# Fitting a nanobody to a cupin domain

A binder at this site has to cover greasy side chains on β-strands while also accommodating the charged and polar loops beside them. Burying nonpolar surface is generally favorable, but burying a charge without a partner is costly, and here the two kinds of surface lie close together.

The target is a ChrR-like cupin domain-containing protein from Xaviernesmea oryzae: MIHQQNLARQWKQTPYPGVAVAILAAYEEGGTQALLHFEAGARLPAHRHPGWESIYILEGSLEINGLIVLQGDHVLLPAGEVHEVVARETCIYMALSQRSGVDIMDDA

The starting binder is a nanobody (VHH): DVQLVESGGGLVQAGGSLRLSCAASGFTFSKSDMYWGRQAPGKGREWVSGISAVNNFPAYASSVKGRFTISRDNAKNTLYLQMNNLKPEDTALYYCVKAARAGIYFDEILSEGDYWGQGTQVTVSS

This is the structural model for those sequences.
Amino acid sequence: MIHQQNLARQWKQTPYPGVAVAILAAYEEGGTQALLHFEAGARLPAHRHPGWESIYILEGSLEINGLIVLQGDHVLLPAGEVHEVVARETCIYMALSQRSGVDIMDDA
Amino acid sequence: DVQLVESGGGLVQAGGSLRLSCAASGFTFSKSDMYWGRQAPGKGREWVSGISAVNNFPAYASSVKGRFTISRDNAKNTLYLQMNNLKPEDTALYYCVKAARAGIYFDEILSEGDYWGQGTQVTVSS
């Protein structure tokens, strides 16, 4: 059993301004469970994962491929599905990735 | 083929400094996430520091943060690790690593399919 207390959680900066991550768990064969904290206006470029990704909105809202996803909503992204993420307001969400890695779409 | 050739290792006294270099070829260096791994005698491989292709963003394992500085020169296809205030526990074979896939963030996990060089030995004496 692995227990991570909220108050002891280690947030790390990412390469993307206004986006921080806290790793909850990592799978030995790849993939992670993480929390993402987006400041208002923060974004991730269009990308895809080799496995599925499950996103659950804990606070605020998130725009995924133009769709507004509200607090309490869940989104399943199939393996290989290209998506872009934008926070119009501060957002915290949990991401569960089946497999590690991304392909960044290089035409922004 | 991906080739990663490390250099700059050696014997140094505790508190000293070394700068590691990695000459990279066989892939688009500027678009690749790169990292340094190490393996101490009798232990498994450990993720040390990475640098993303996006904004050349660095990340560090907690054991080396504040002492080590990763950098890259995309014009020379070269990855660097500046190691300051070295400790005997830093003694290891240091590897230049090309990540098989880019990441949105560093999870400090060694991944299947990453490309590893042959390594350069760093030995820190007390």

Numbering runs sequentially along each chain and follows no antibody scheme. All structures and binding outcomes here are computed, and none has experimental support. Each mutant is compared with its parent, the best design up to that point.

## The contact residues of CDR2 and CDR3

The first mutant combines N55D and Y105F. Binder N55, in CDR2, hydrogen-bonds to the backbone of target P15, while Y105, in CDR3, lies against target T14, V21 and I23 and hydrogen-bonds to T32. The pair is predicted to reduce affinity. No reliable pose emerges, though the lost amide and hydroxyl are both plausible causes.

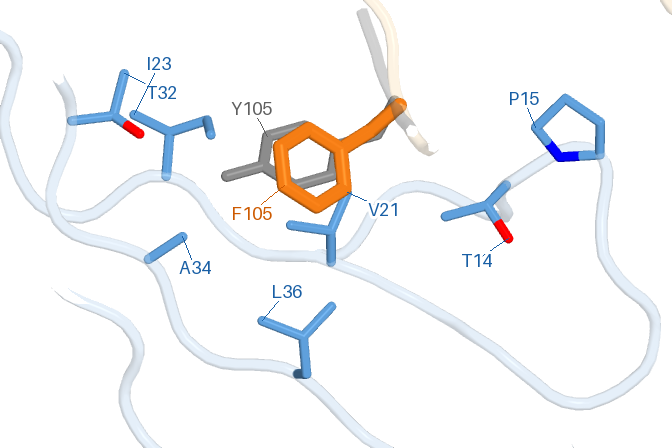
Y105F near target T14, V21, I23 and T32, with the old side chain gray, the new one orange and target residues blue. Here and below, any dashes link polar atoms that lie close in one sampled model; the text goes by what most predictions agree on, which may be fewer bonds.

Next come R101N and Y105L, replacing the CDR3 arginine that rests on target P50 and G101 along with the same tyrosine. This mutant is expected to bind worse. Its placement is uncertain, but both side chains are shorter and may cover less of the target.

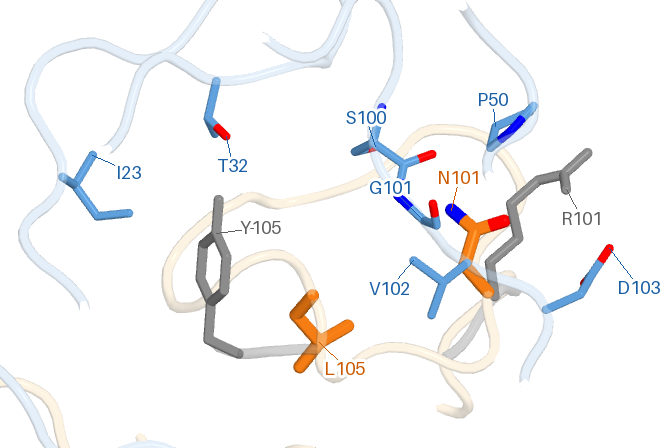
R101N and Y105L laid onto the parent's pose, near target I23, T32, P50 and G101.

I104E changes the CDR3 isoleucine that nestles among target Y16, L44, H47 and V102. Predicted affinity falls. The mutant has no dependable pose, and the likely difficulty is putting a carboxylate into a largely nonpolar pocket.

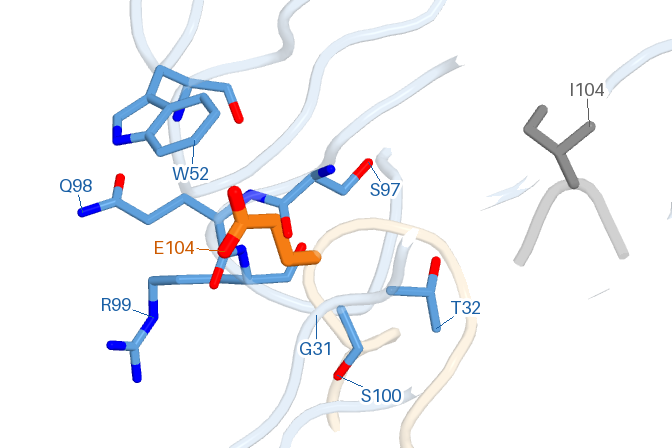
I104E laid onto the parent's pose, with target T32, W52, R99 and S100.

F57Y, at a CDR2 ring lying along target Q13, T14 and P15, is paired with Y105F. Together they are affinity-reducing in the model, and the pose is again unresolved. Suspicion falls on the recurring loss of the Y105 hydroxyl, although that substitution is never tested alone.

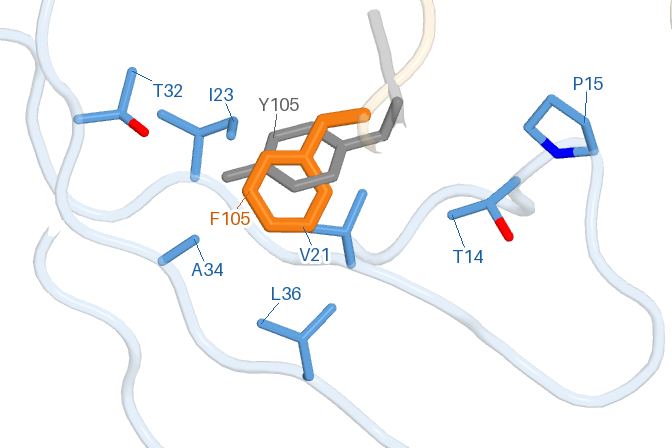
Y105F among target T14, V21, I23 and T32.

F57N and I104S make the same CDR2 ring and the pocket isoleucine small and polar. The mutant is predicted to bind far worse. No trustworthy pose is found, but serine would probably leave much of the pocket empty.

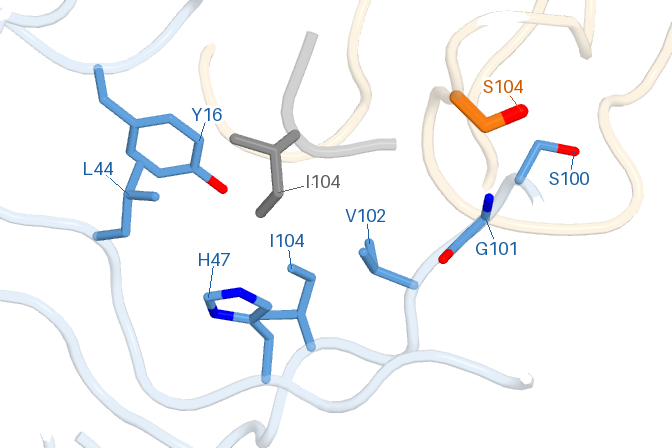
I104S laid onto the parent's pose, near target Y16, L44, H47 and V102.

## The rim of the interface

S52Y in CDR2 and S111L in CDR3 enlarge serines that only graze target P15 and S100, respectively. Computed affinity improves. Binder Y52 now rests on P15, and L111 brushes target E28, E29, G30 and S100.

Elsewhere, binder Y105 gives up target T14 but reaches A34 and L36, binder D107 gains a hydrogen bond to target S100, and binder N55 loses its backbone bond. Broader nonpolar coverage may explain the gain, and both substitutions pass into the new parent.

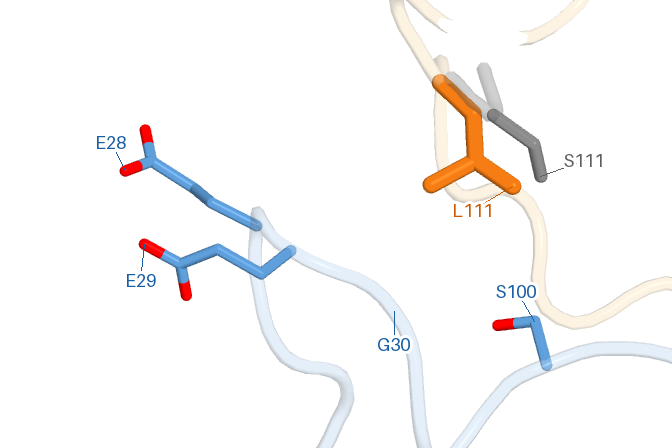
S111L beside target E28, E29, G30 and S100.

## Binder positions 101 to 103 and the CDR2 edge

F57D removes the ring along target Q13 to P15, and A102R replaces a CDR3 alanine whose backbone hydrogen-bonds to that of target V102. The model makes this a strongly affinity-enhancing change. Binder R102 keeps the backbone bond and forms a salt bridge with target D107, while D57 only skims target P15. Binder N55 regains its bond, and I109 moves from target G30 to E28. The new charge pair is the likeliest contributor, and both substitutions are carried forward.

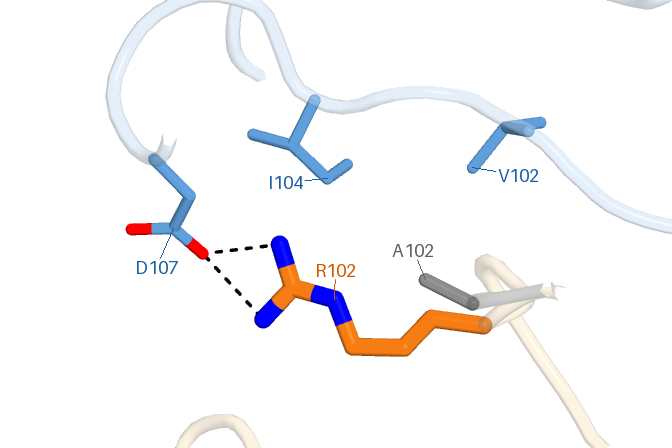
A102R with target V102, I104 and D107.

D57F and R102V replace that lightly touching aspartate and the salt-bridging arginine. This mutant is expected to bind worse. Binder F57 recovers its old contacts and the backbone bond at 102 survives, but the salt bridge and the N55 contacts disappear. The restored ring apparently cannot make up for them.

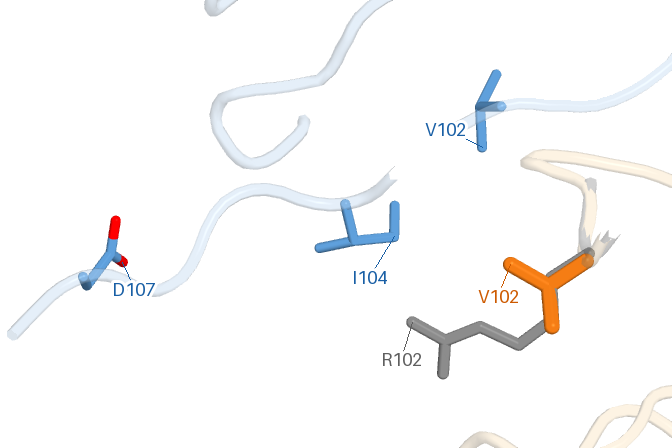
R102V with target V102, I104 and D107.

N55P alters the asparagine bonded to target P15, and G103T alters a CDR3 glycine just within reach of target V102. Predicted affinity is reduced. Binder P55 makes no lasting contact, T103 adds little, and the framework residue Y60 loses a backbone bond to target K12. Proline cannot donate a hydrogen bond, which may matter, but threonine could also strain its loop.

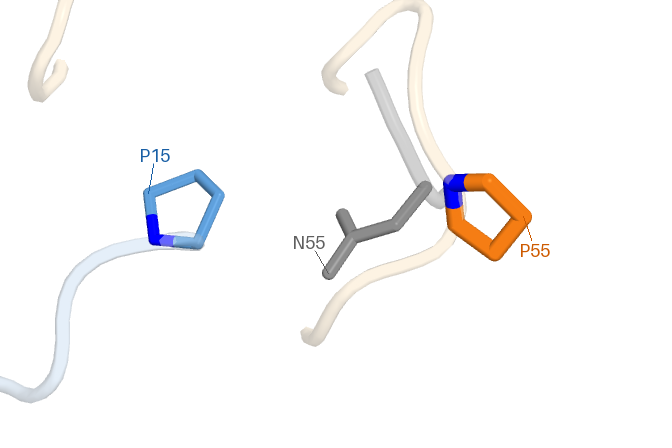
N55P beside target P15.

R102H, made alone, replaces the arginine paired with target D107. It is a strongly affinity-reducing change in the model. Histidine keeps the backbone bond and leans on target I104 but forms no salt bridge, and several contacts elsewhere lapse. Being shorter and mostly uncharged, it is probably a poor partner for the aspartate.

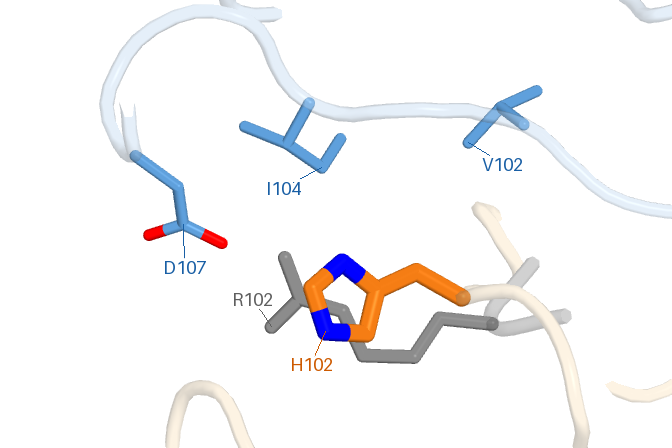
R102H with target V102, I104 and D107.

G103N, also alone, returns to the glycine that grazes target V102. The mutant is predicted to bind better and becomes the parent. The contacts do not explain why, since binder N103 only brushes target G101 and V102 while the Y60 bond and some packing are lost. Asparagine might steady the loop, as it tolerates some backbone shapes that glycine favors.

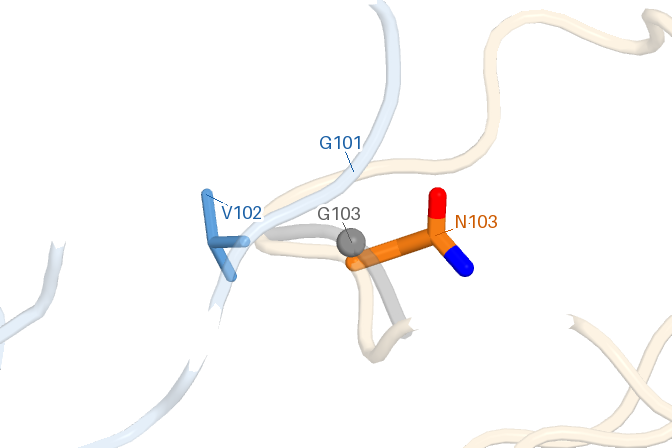
G103N beside target G101 and V102.

R102V now appears alone, replacing an arginine that rests on target I104 and bridges to target D107. Computed affinity drops sharply. Valine keeps the backbone bond and contacts target V102 and I104, but the pose shifts, and binder Y105 leaves target I23 and trades its hydrogen bond to T32 for one to E53. Nonpolar contact seems unable to replace the salt bridge as an anchor.

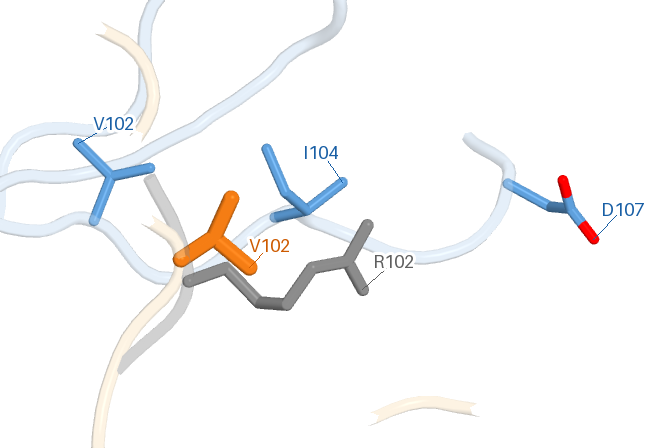
R102V near target V102, I104 and D107.

R101L and R102H remove both arginines, which in this parent form salt bridges with target D103 and D107, respectively. The pair is predicted to be strongly affinity-reducing. Binder L101 covers target P50, G101 and V102, and H102 hydrogen-bonds to target D107, yet neither salt bridge remains and binder Y105 again slips from its seat. Lost charge pairing is a likely cause, but histidine alone is already costly in the earlier parent, so leucine's share is unknown.

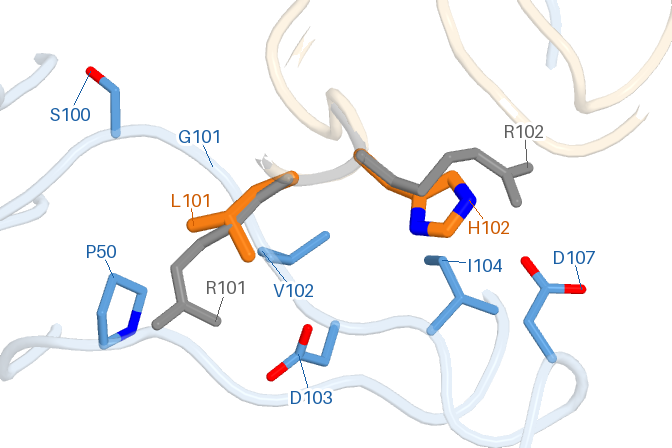
R101L and R102H with target P50, V102, D103 and D107.

## The far side of CDR3 and its CDR2 neighbor

D107W replaces the binder's own aspartate, which lies against target T32 and hydrogen-bonds to S100. This mutant is expected to bind far worse. The model cannot place it with confidence, and the bulky indole may both crowd this spot and forfeit the hydrogen bond.

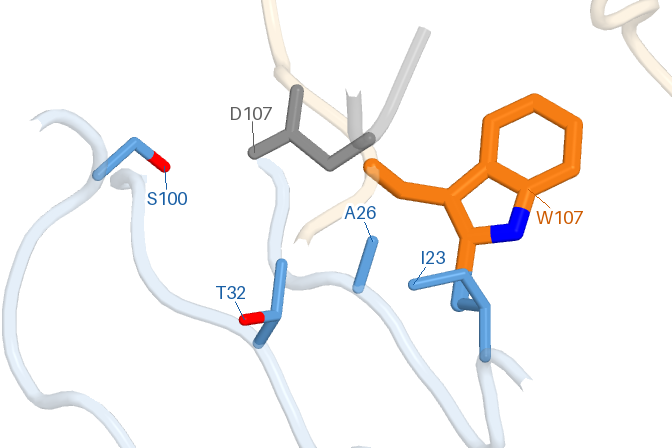
Binder D107W near target I23, A26, T32 and S100.

N55I removes the amide bonded to target P15, while F106V shrinks a CDR3 ring that only skims target I23. Predicted affinity is greatly reduced. With no reliable pose, the loss could reflect the missing hydrogen bond, a reshaped CDR3, or both.

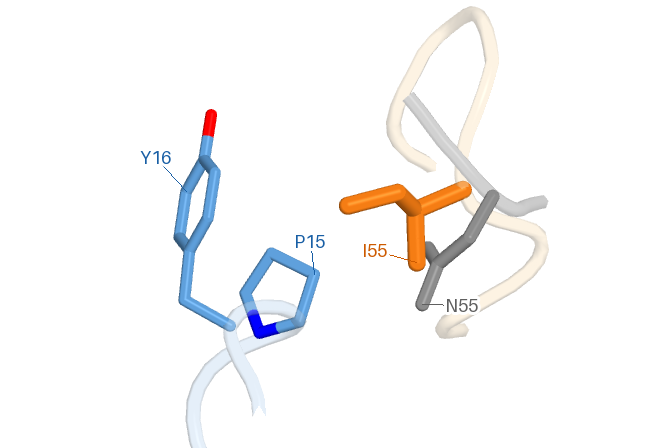
N55I laid onto the parent's pose, beside target P15 and Y16.

F106L and L111A trim that same ring and the leucine that brushes target E28 to G30 and S100. The model rates the pair as strongly affinity-reducing. Binder L106 grazes target K12, A111 has no stable contact, and N55 loses its hydrogen bond. Such light contacts hardly account for so large a drop, so one or both original side chains may support the shape of CDR3.

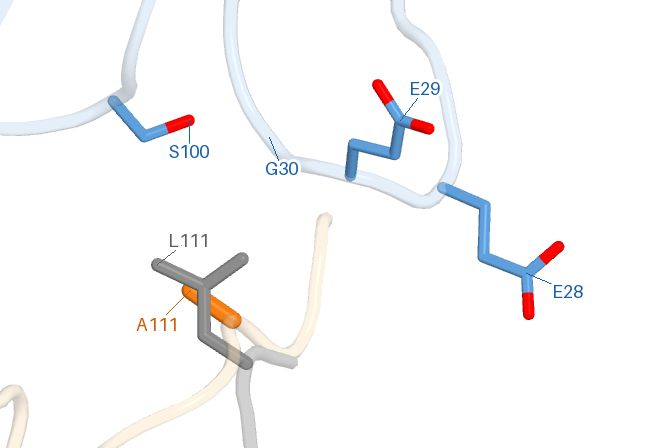
L111A beside target E28, E29, G30 and S100.

## What the target asks of a binder

The best design carries S52Y, F57D, A102R, G103N and S111L. It has a confidently modelled interface and is predicted to bind far better than the starting nanobody.

Its sequence is: DVQLVESGGGLVQAGGSLRLSCAASGFTFSKSDMYWGRQAPGKGREWVSGIYAVNNDPAYASSVKGRFTISRDNAKNTLYLQMNNLKPEDTALYYCVKAARRNIYFDEILLEGDYWGQGTQVTVSS

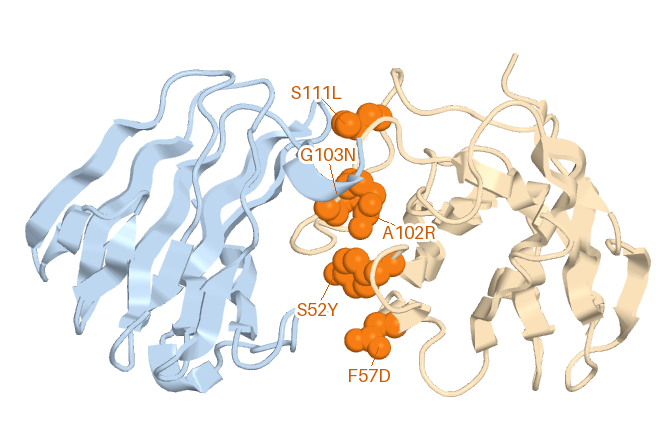
The final complex, with the target pale blue, the binder pale orange and side chains that differ from the start as orange spheres.

The predictions favor a nonpolar center held by well-matched polar contacts. Binder I104 fills the pocket formed by target Y16, L44, H47 and V102, while Y105 covers the target's strands and hydrogen-bonds to T32. The clearest preference is for arginine at binder position 102, paired with target D107. Binder R101 and E108 add salt bridges to target D103 and K12, and binder D107 hydrogen-bonds to target S100.

At the edges, the favored design gathers binder Y52, V54 and N55 around target P15, with asparagine at 103 and bulky nonpolar side chains at 106 and 111. Of these, only N103 is tested alone. The ring at binder position 57 appears dispensable, at least alongside R102.

The predictions disfavor a negative charge at binder position 104, valine or histidine at 102, and tryptophan at 107. Paired substitutions also suggest caution about replacing N55 or Y105, or trimming side chains that seem to touch the target only lightly.